Student: The target is DNA-directed RNA polymerase subunit Rpo8 from Desulfurococcaceae.

Target sequence: MSIQLECVINGVEDLRMPKVYRVHASCGEVQLDVELHNEVIPKAMLTGKNMRVEVSREKEKCMQHYFCGQGYVVSVGKAGENQRVVISLHGFLVVLKTPSQLGLNPMDQVFIGADFE

Starting minibinder sequence: NNKEVEYAGIKIKLENGELKIMPAGSKKAPENPPSKEEFKMILEKLEEYFPDDPEIQETIEVIEEVIELM

A model of the two together, with the target as the first chain:
């Protein structure tokens, strides 16, 4: 499984945890939130407002991106007509809301690859 | 002591003193499952981000059980 998303960043908010922020992005019909650490991905990298994200089960695909995070699915649920998937990258959350069925289950291992322009 | 329970799409197995957490219906344990510390961090983030979501609350209860078994 590989899901490729072309995203536009709509907002960035600082979280209570120091140096951690949340990116809000729209990727067509998919809504994506990603928590990132400023020392791993400085906010200055987001000024171009474009973000490409790949969700896959293959580490090798993920390693081809600027950012690669290994994670586990925490929750698969519904948000209205959408499926909501919550993923943890070592405690940093990635939340996807999508009309598509992604075939993901809690505790599935996934890799989040990201590039910023 | 071998135990197996399932909650909210997650299977929890205790085999020979080793805790394994995997998708329900899976026969393979994940290669590098979350640590106890990561599960605690996940709980804090879930409670903050989704304070009144019943599906997330069910997940929180499962993770709390996992933490107690570790």
């Amino acid at each position: 499984m590989s899901i490729q998303l072309e995203c536009v960043i709509n907002g960035v908010e600082d979280l209570r945890m120091p140096k951690v922020y949340r990116v809000h992005a729209s990727c067509g019909e998919v809504q994506l939130d990603v928590e990132l650490h400023n020392e791993v991905i400085p906010k200055a990298m987001l000024t171009g407002k474009n973000m490409r994200v790949e969700v896959s089960r293959e580490k090798e695909k993920c390693m081809q991106h600027y950012f690669c995070g290994q994670g586990y699915v925490v929750s698969v649920g519904k948000a209205g007509e959408n499926q909501r998937v919550v993923i943890s990258l070592h405690g940093f959350l990635v939340v996807l809301k999508t009309p598509s069925q992604l075939g993901l289950n809690p505790m599935d291992q996934v890799f989040i690859g990201a590039d910023f322009e | 002591n071998n135990k197996e329970v399932e909650y909210a799409g997650i299977k929890i197995k205790l085999e020979n003193g080793e805790l394994k957490i995997m998708p329900a219906g899976s026969k393979k344990a994940p290669e590098n499952p979350p640590s106890k510390e990561e599960f605690k961090m996940i709980l804090e983030k879930l409670e903050e981000y989704f304070p009144d979501d019943p599906e997330i609350q069910e997940t929180i209860e499962v993770i709390e059980e996992v933490i107690e078994l570790m």

Tutor: All structures and binding effects here are computed, not measured, and may be mistaken.

Student: What affinity change is expected from mutating the binder's Glu38 to Gln in helix 1 and Ile63 to Leu in helix 2? The starting design has no reliable pose to read contacts from.

Tutor: A predicted decrease. The variant cannot be placed reliably either, so no contact explains it. The starting design remains our baseline.

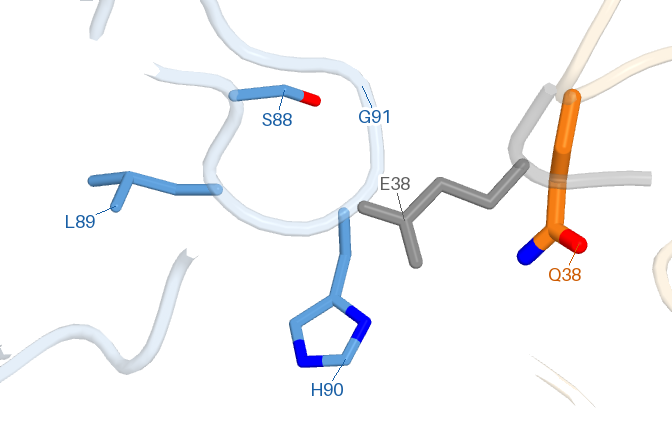
Glu38 to Gln near target Ser88, Leu89, His90 and Gly91, with the old side chain gray, the new one orange and target residues blue. Dashes in these pictures mark polar contacts in a single prediction; some don't hold up in repeat predictions, and the text doesn't count them.

Student: How should Glu31 to Asp in a loop and Glu55 to Arg in helix 2 affect complex formation?

Tutor: It is predicted to be disfavoured. There is still no dependable pose to interpret, and both mutations are dropped.

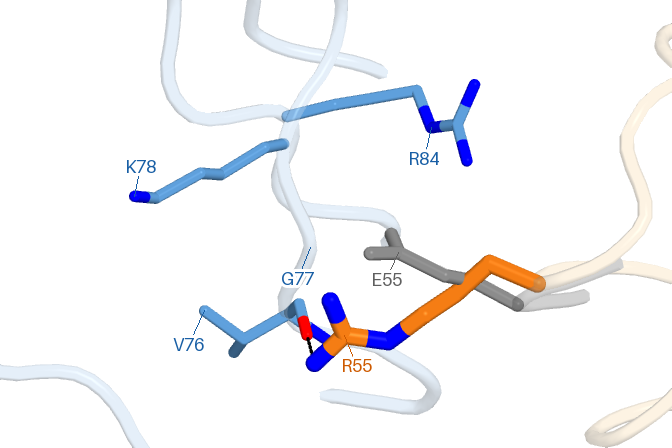
Glu55 to Arg, with target Val76, Gly77, Lys78 and Arg84.

Student: Do the loop mutations Lys28 to Glu and Phe50 to Tyr improve binding, or are they a liability?

Tutor: They greatly improve predicted binding, and a credible pose appears. Binder Tyr50 rests against target Arg84, as aromatic rings often do with arginine, while Glu28 makes no lasting contact. Neither can take the credit alone, and both enter the baseline.

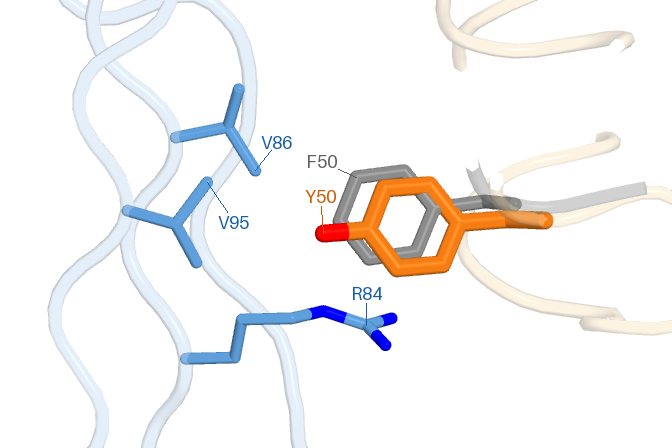
Phe50 to Tyr, with target Arg84, Val86 and Val95.

Student: The binder's loop residue Asp53 forms a salt bridge with target Arg84, and Ile56 in helix 2 packs against that arginine. What is expected of affinity with Asp53 to Ala and Ile56 to Val?

Tutor: No predicted change to speak of. Both smaller residues only graze Arg84, and binder Glu55 loses its hydrogen bond to the target's Lys78 backbone. Gains elsewhere may compensate: binder Leu46 and Tyr49 meet target Val86 and Arg22 respectively, and binder Glu48 forms a salt bridge with target Arg16. The baseline stays.

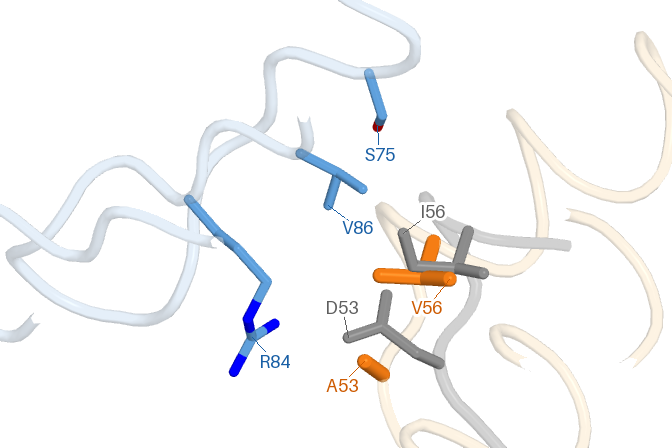
Ile56 to Val and Asp53 to Ala, with target Ser75, Arg84 and Val86.

Student: Predict the effect on complex formation of Lys27 to Glu in a loop and Glu47 to Lys in helix 1. Neither position holds a steady target contact.

Tutor: Complex formation is predicted to be favoured, and both are carried forward. The new residues make no steady contact either. Redistributing charge might help at longer range, but the contacts offer no explanation.

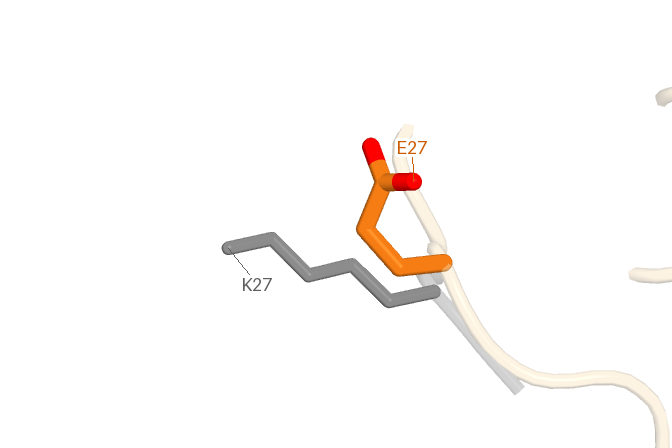
Lys27 to Glu, with no target residue near enough to draw.

Student: Tyr7 in the binder's strand 1 also lacks a lasting contact. Is Tyr7 to Arg a help or a liability?

Tutor: A large help to predicted binding, so it joins the baseline. Arg7 does not engage the target consistently, so any effect through the binder's fold or overall charge is conjecture.

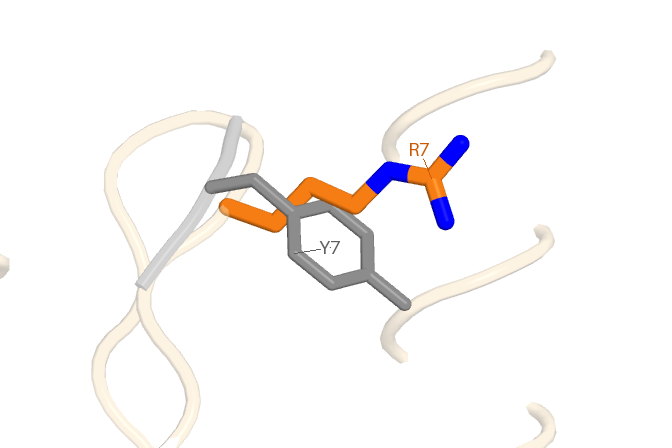
Tyr7 to Arg, with no target residue within drawing distance.

Student: Binder Met41, in helix 1, lies against target Met17 and Gly91. What is the expected affinity change for Met41 to Glu?

Tutor: A large predicted decrease, so methionine stays. Glu41 still meets Gly91 but loses Met17. A charged carboxylate is probably a poor substitute where a flexible, nonpolar side chain packed against another methionine.

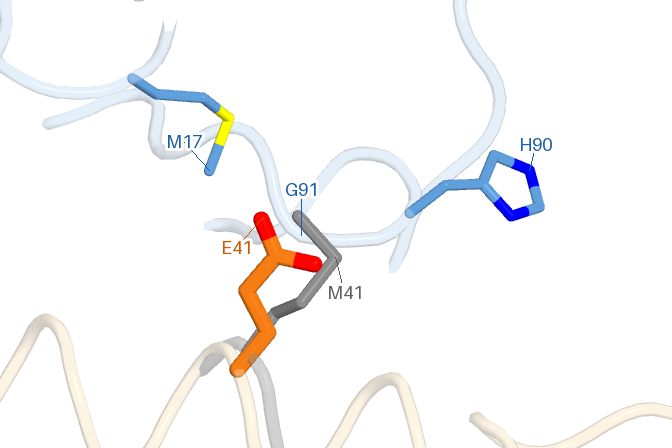
Met41 to Glu, with target Met17, His90 and Gly91.

Student: What happens to complex formation with Ile10 to Met in strand 2 and Met22 to Tyr in strand 3? Ile10 packs against target Pro106 and Met107, while Met22 just brushes Met107.

Tutor: It is predicted to be disfavoured, and neither is kept. Both positions retain their contacts, and binder Pro34 even gains packing against target Met107, so the contacts leave the decline unexplained.

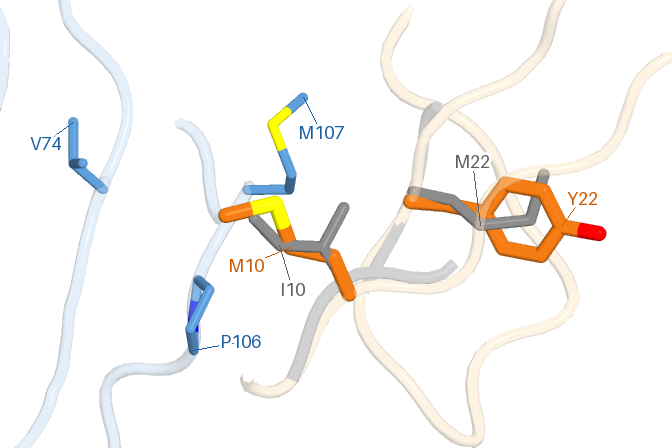
Ile10 to Met and Met22 to Tyr, with target Val74, Pro106 and Met107.

Student: Does Met22 to Tyr alone, at that glancing contact with target Met107, help or hurt binding?

Tutor: It is a predicted liability, so Met22 stays. The ring makes no closer contact than methionine did. This mutation could account for the previous decline, which leaves the effect of Ile10 to Met unknown.

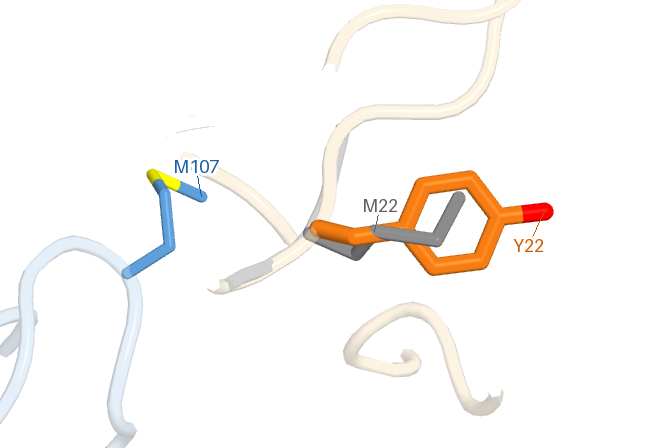
Met22 to Tyr, with target Met107.

Student: In the binder's loops, Ala8 grazes target Pro106, and the Asn32 backbone hydrogen-bonds to target Tyr72. How is affinity expected to move with Ala8 to Val and Asn32 to Trp?

Tutor: Down, by prediction, so both are discarded. Val8 still only grazes Pro106, and Trp32 keeps the backbone bond, which needs no particular side chain. The added bulk brings no new packing, though why it hurts is unclear.

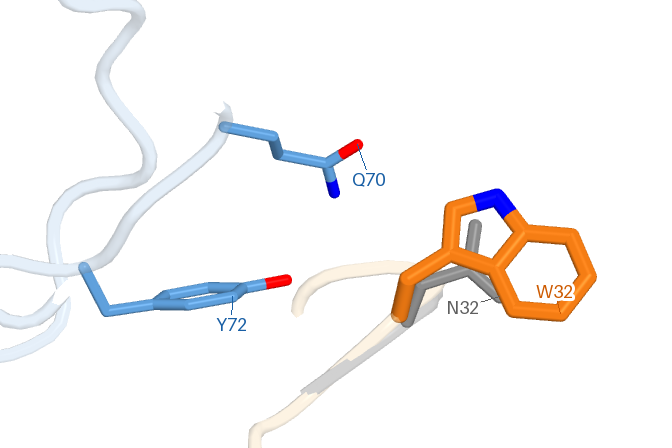
Asn32 to Trp, with target Gln70 and Tyr72.

Student: Predict how Phe39 to His and Leu46 to Ala, both in helix 1, affect the complex. Phe39 lightly touches target Met107, and Leu46 skims target Val74 and Val86.

Tutor: Its formation is predicted to be strongly disfavoured, and the binder no longer has a reliable placement. Despite their faint target contacts, these hydrophobic residues may support the binder's own core and position the helix. Their effects cannot be separated, and the baseline keeps both originals.

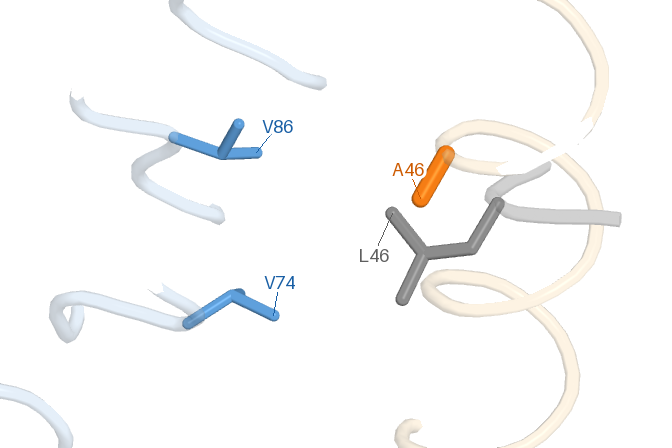
Leu46 to Ala, with target Val74 and Val86.

Student: Binder Ile21, in strand 3, sits against target Met107. Is Ile21 to Glu an improvement or a liability?

Tutor: A severe liability for predicted binding, with no trustworthy pose left. A charge in this nonpolar spot probably disrupts the contact, the binder's fold, or both. Ile21 stays.

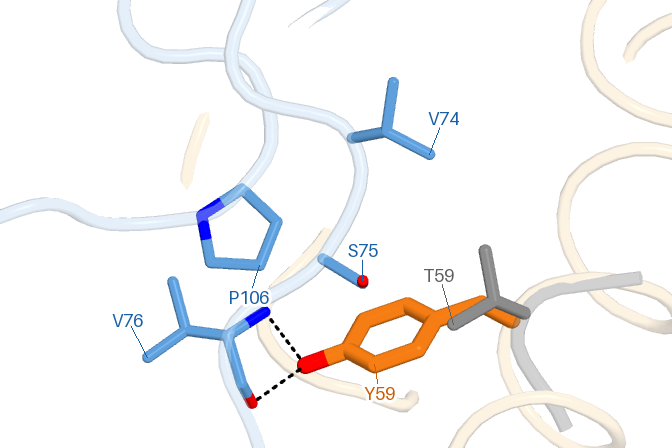
Ile21 to Glu near target Met107, with the variant laid onto the earlier design's pose.

Student: Before moving on from light contacts, what affinity change is expected for Thr59 to Tyr?

Tutor: That variant belongs before Ile21 to Glu in the order, but both are compared with the same baseline. Binder Thr59, in helix 2, only brushes target Val74 and Ser75, and the prediction is a decrease. Tyr59 packs against target Ser75 and Pro106 and hydrogen-bonds to the target's Val76 backbone, but binder Lys45 loses its packing against target Glu35. The larger residue may shift the binder at the expense of helix 1, and Thr59 stays.

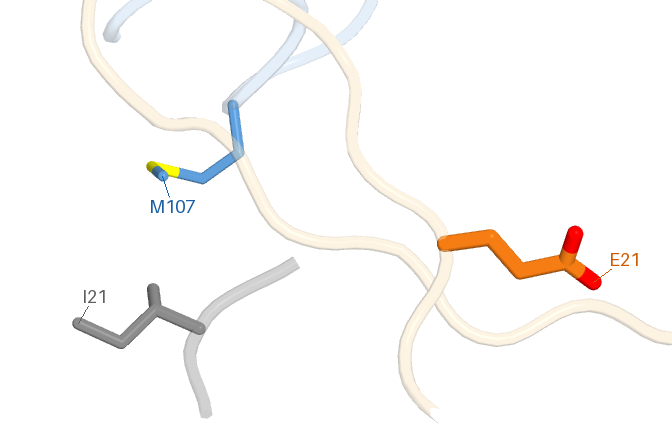
Ile21 to Glu near target Met107, with the variant laid onto the earlier design's pose.

Student: How does Met22 to Trp, where the binder's strand 3 grazes target Met107, affect complex formation?

Tutor: It is predicted to be strongly disfavoured, and the mutation is dropped. Trp22 still hardly reaches Met107. Binder Pro34 gains packing there, but binder Tyr49 stops packing against target Glu35. Since tyrosine also hurt, position 22 seems ill suited to bulky rings.

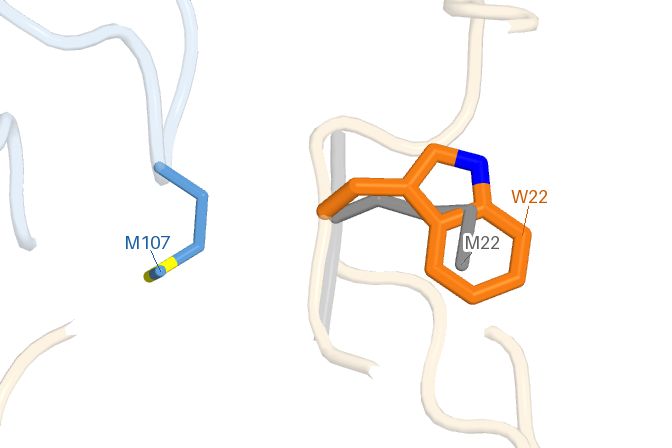
Met22 to Trp, with target Met107.

Student: In helix 1, binder Lys45 packs against target Glu35 and Leu93, forms a salt bridge with Glu35 and hydrogen-bonds to the target's Gly91 backbone. Binder Glu48 skims target Arg16. Do Lys45 to Thr and Glu48 to Ala help or hurt?

Tutor: They hurt predicted binding badly and are not kept. Thr45 retains the Gly91 bond and Leu93 contact but loses Glu35, and Ala48 has no steady partner. Binder Glu38 gains a hydrogen bond to target His90 while losing those to Ser88 and Gly91, and binder Pro30 leaves target Tyr72. The missing salt bridge is a plausible cause, though not an isolated one.

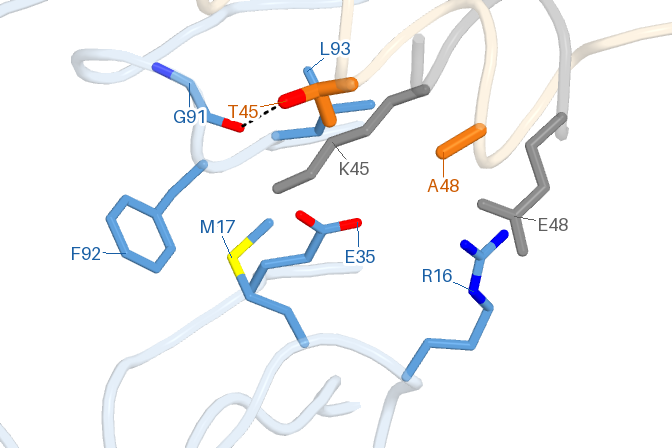
Lys45 to Thr and Glu48 to Ala, with target Arg16, Met17, Glu35, Gly91, Phe92 and Leu93.

Student: What is the expected affinity change for Gln57 to Lys and Thr59 to Ile in helix 2? Gln57 has no lasting contact, and Thr59 brushes target Val74 and Ser75.

Tutor: A predicted decrease, leaving the baseline unchanged. Lys57 finds no steady partner, while Ile59 packs against Ser75. Closer contact at position 59 again comes without a gain, but either mutation could be responsible.

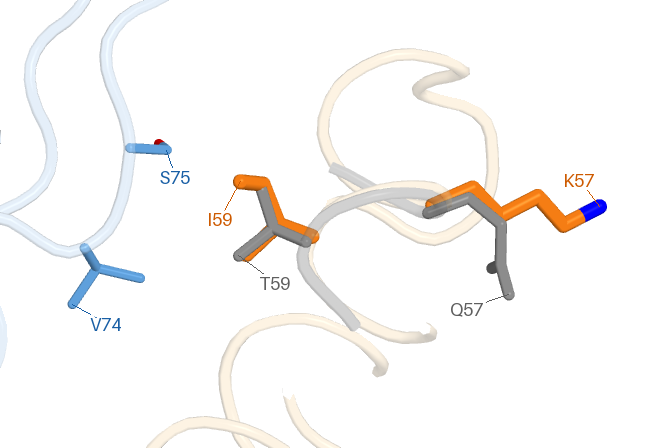
Thr59 to Ile and Gln57 to Lys, with target Val74 and Ser75.

Student: Predict the outcome for the complex of Glu38 to Leu and Phe39 to Trp in helix 1. Glu38 hydrogen-bonds to target Ser88 and the His90 and Gly91 backbone, and packs against His90. Phe39 grazes target Met107.

Tutor: Complex formation is predicted to be strongly disfavoured, so neither is adopted. Leu38 still lies against His90, but its side chain cannot hydrogen-bond. Trp39 and binder Pro30 pack against target Met107, and binder Glu55 against target Lys78, while binder Lys45 loses packing against target Glu35. The added packing probably cannot replace the polar network, although the tryptophan may do harm of its own.

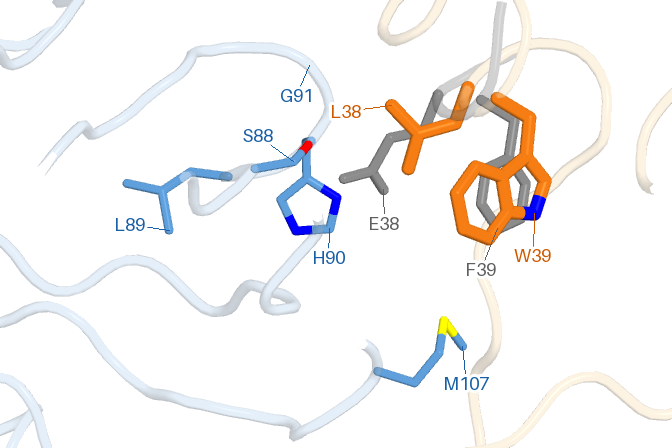
Glu38 to Leu and Phe39 to Trp, with target Ser88, Leu89, His90, Gly91 and Met107.

Student: Are Met41 to Tyr and Thr59 to Arg a benefit or a liability? Met41 rests on target Met17 and Gly91, and Thr59 skims target Val74 and Ser75.

Tutor: A major predicted liability, and the baseline stands. Tyr41 keeps methionine's partners, Arg59 packs against target Ser75 and Pro106, and binder Pro34 reaches target Met107. However, binder Lys45 loses packing against target Glu35, as it did with Tyr59. Extra bulk at either position may unseat helix 1.

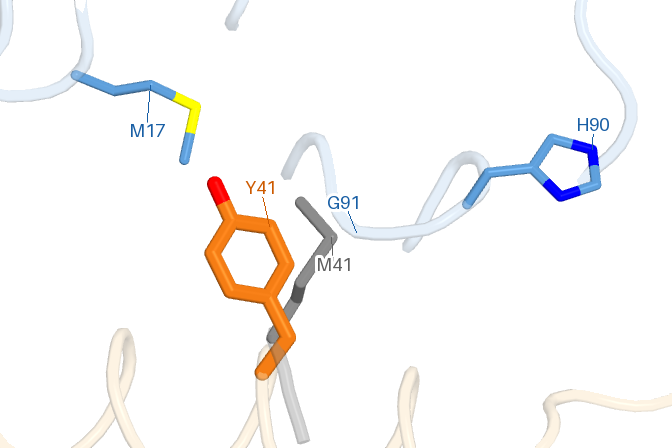
Met41 to Tyr, with target Met17, His90 and Gly91.

Student: Binder Pro23 in strand 3 packs against target Met107, and Glu55 in helix 2 hydrogen-bonds to the target's Lys78 backbone. What is expected of affinity with Pro23 to Met and Glu55 to Val?

Tutor: A large predicted decrease, so both are rejected. Met23 meets target Asn105 instead, and Val55 trades the hydrogen bond for packing against target Gly77, Lys78, Ala79 and Arg84. Binder Ile42 and Leu46 gain contact with target Leu93, but binder Ile10 loses target Met107, and binder Tyr49 loses its hydrogen bonds to target Arg22 and Glu35. This suggests a shifted interface that sacrifices specific interactions, through either mutation or both.

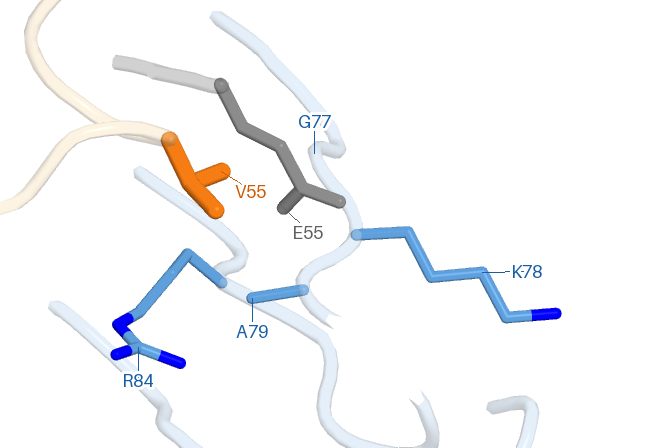
Glu55 to Val near target Gly77, Lys78, Ala79 and Arg84, with the old binder laid onto the new pose.

Student: Which design comes out best overall?

Tutor: The one carrying Tyr7 to Arg, Lys27 to Glu, Lys28 to Glu, Glu47 to Lys and Phe50 to Tyr. It has a confidently modelled interface and is predicted to bind far better than the start.

Final sequence: NNKEVERAGIKIKLENGELKIMPAGSEEAPENPPSKEEFKMILEKLKEYYPDDPEIQETIEVIEEVIELM

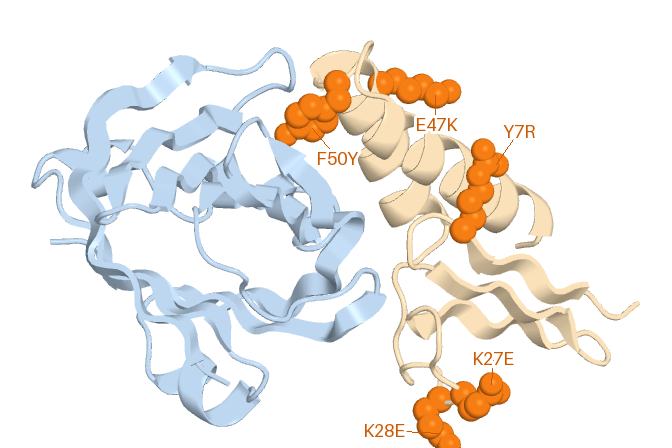
The final complex, with the target pale blue, the binder pale orange and side chains that differ from the start as orange spheres.

Student: So what does this target want from a binder?

Tutor: The predictions favour a helix that combines polar anchors with nonpolar packing. Binder Glu38 hydrogen-bonds to target Ser88 and the backbone of His90 and Gly91. Binder Lys45 pairs with target Glu35, and binder Tyr49 hydrogen-bonds to target Arg22 and Glu35. Between them, the binder's nonpolar Met41 covers target Met17, and its Ile42 covers target Val74 and Ser88.

Around that helix, the favoured design sets nonpolar Ile10, Ile21 and Pro23 against target Met107, while its Pro30, Pro34 and Asn32 backbone engage target Tyr72. Binder Tyr50, Asp53 and Ile56 surround target Arg84, although shrinking the last two together is about neutral, and binder Glu55 bonds to the target's Lys78 backbone. The predictions also favour Arg7 and the variants carrying the other charge changes, despite their lack of steady contacts.

They argue against putting charge at binder positions 21 or 41, placing large rings at 22, enlarging 59, or removing the hydrophobic side chains at 39 and 46 together. Variants that gain packing while disturbing the binder's Glu38, Lys45 or Tyr49 are repeatedly predicted to bind worse.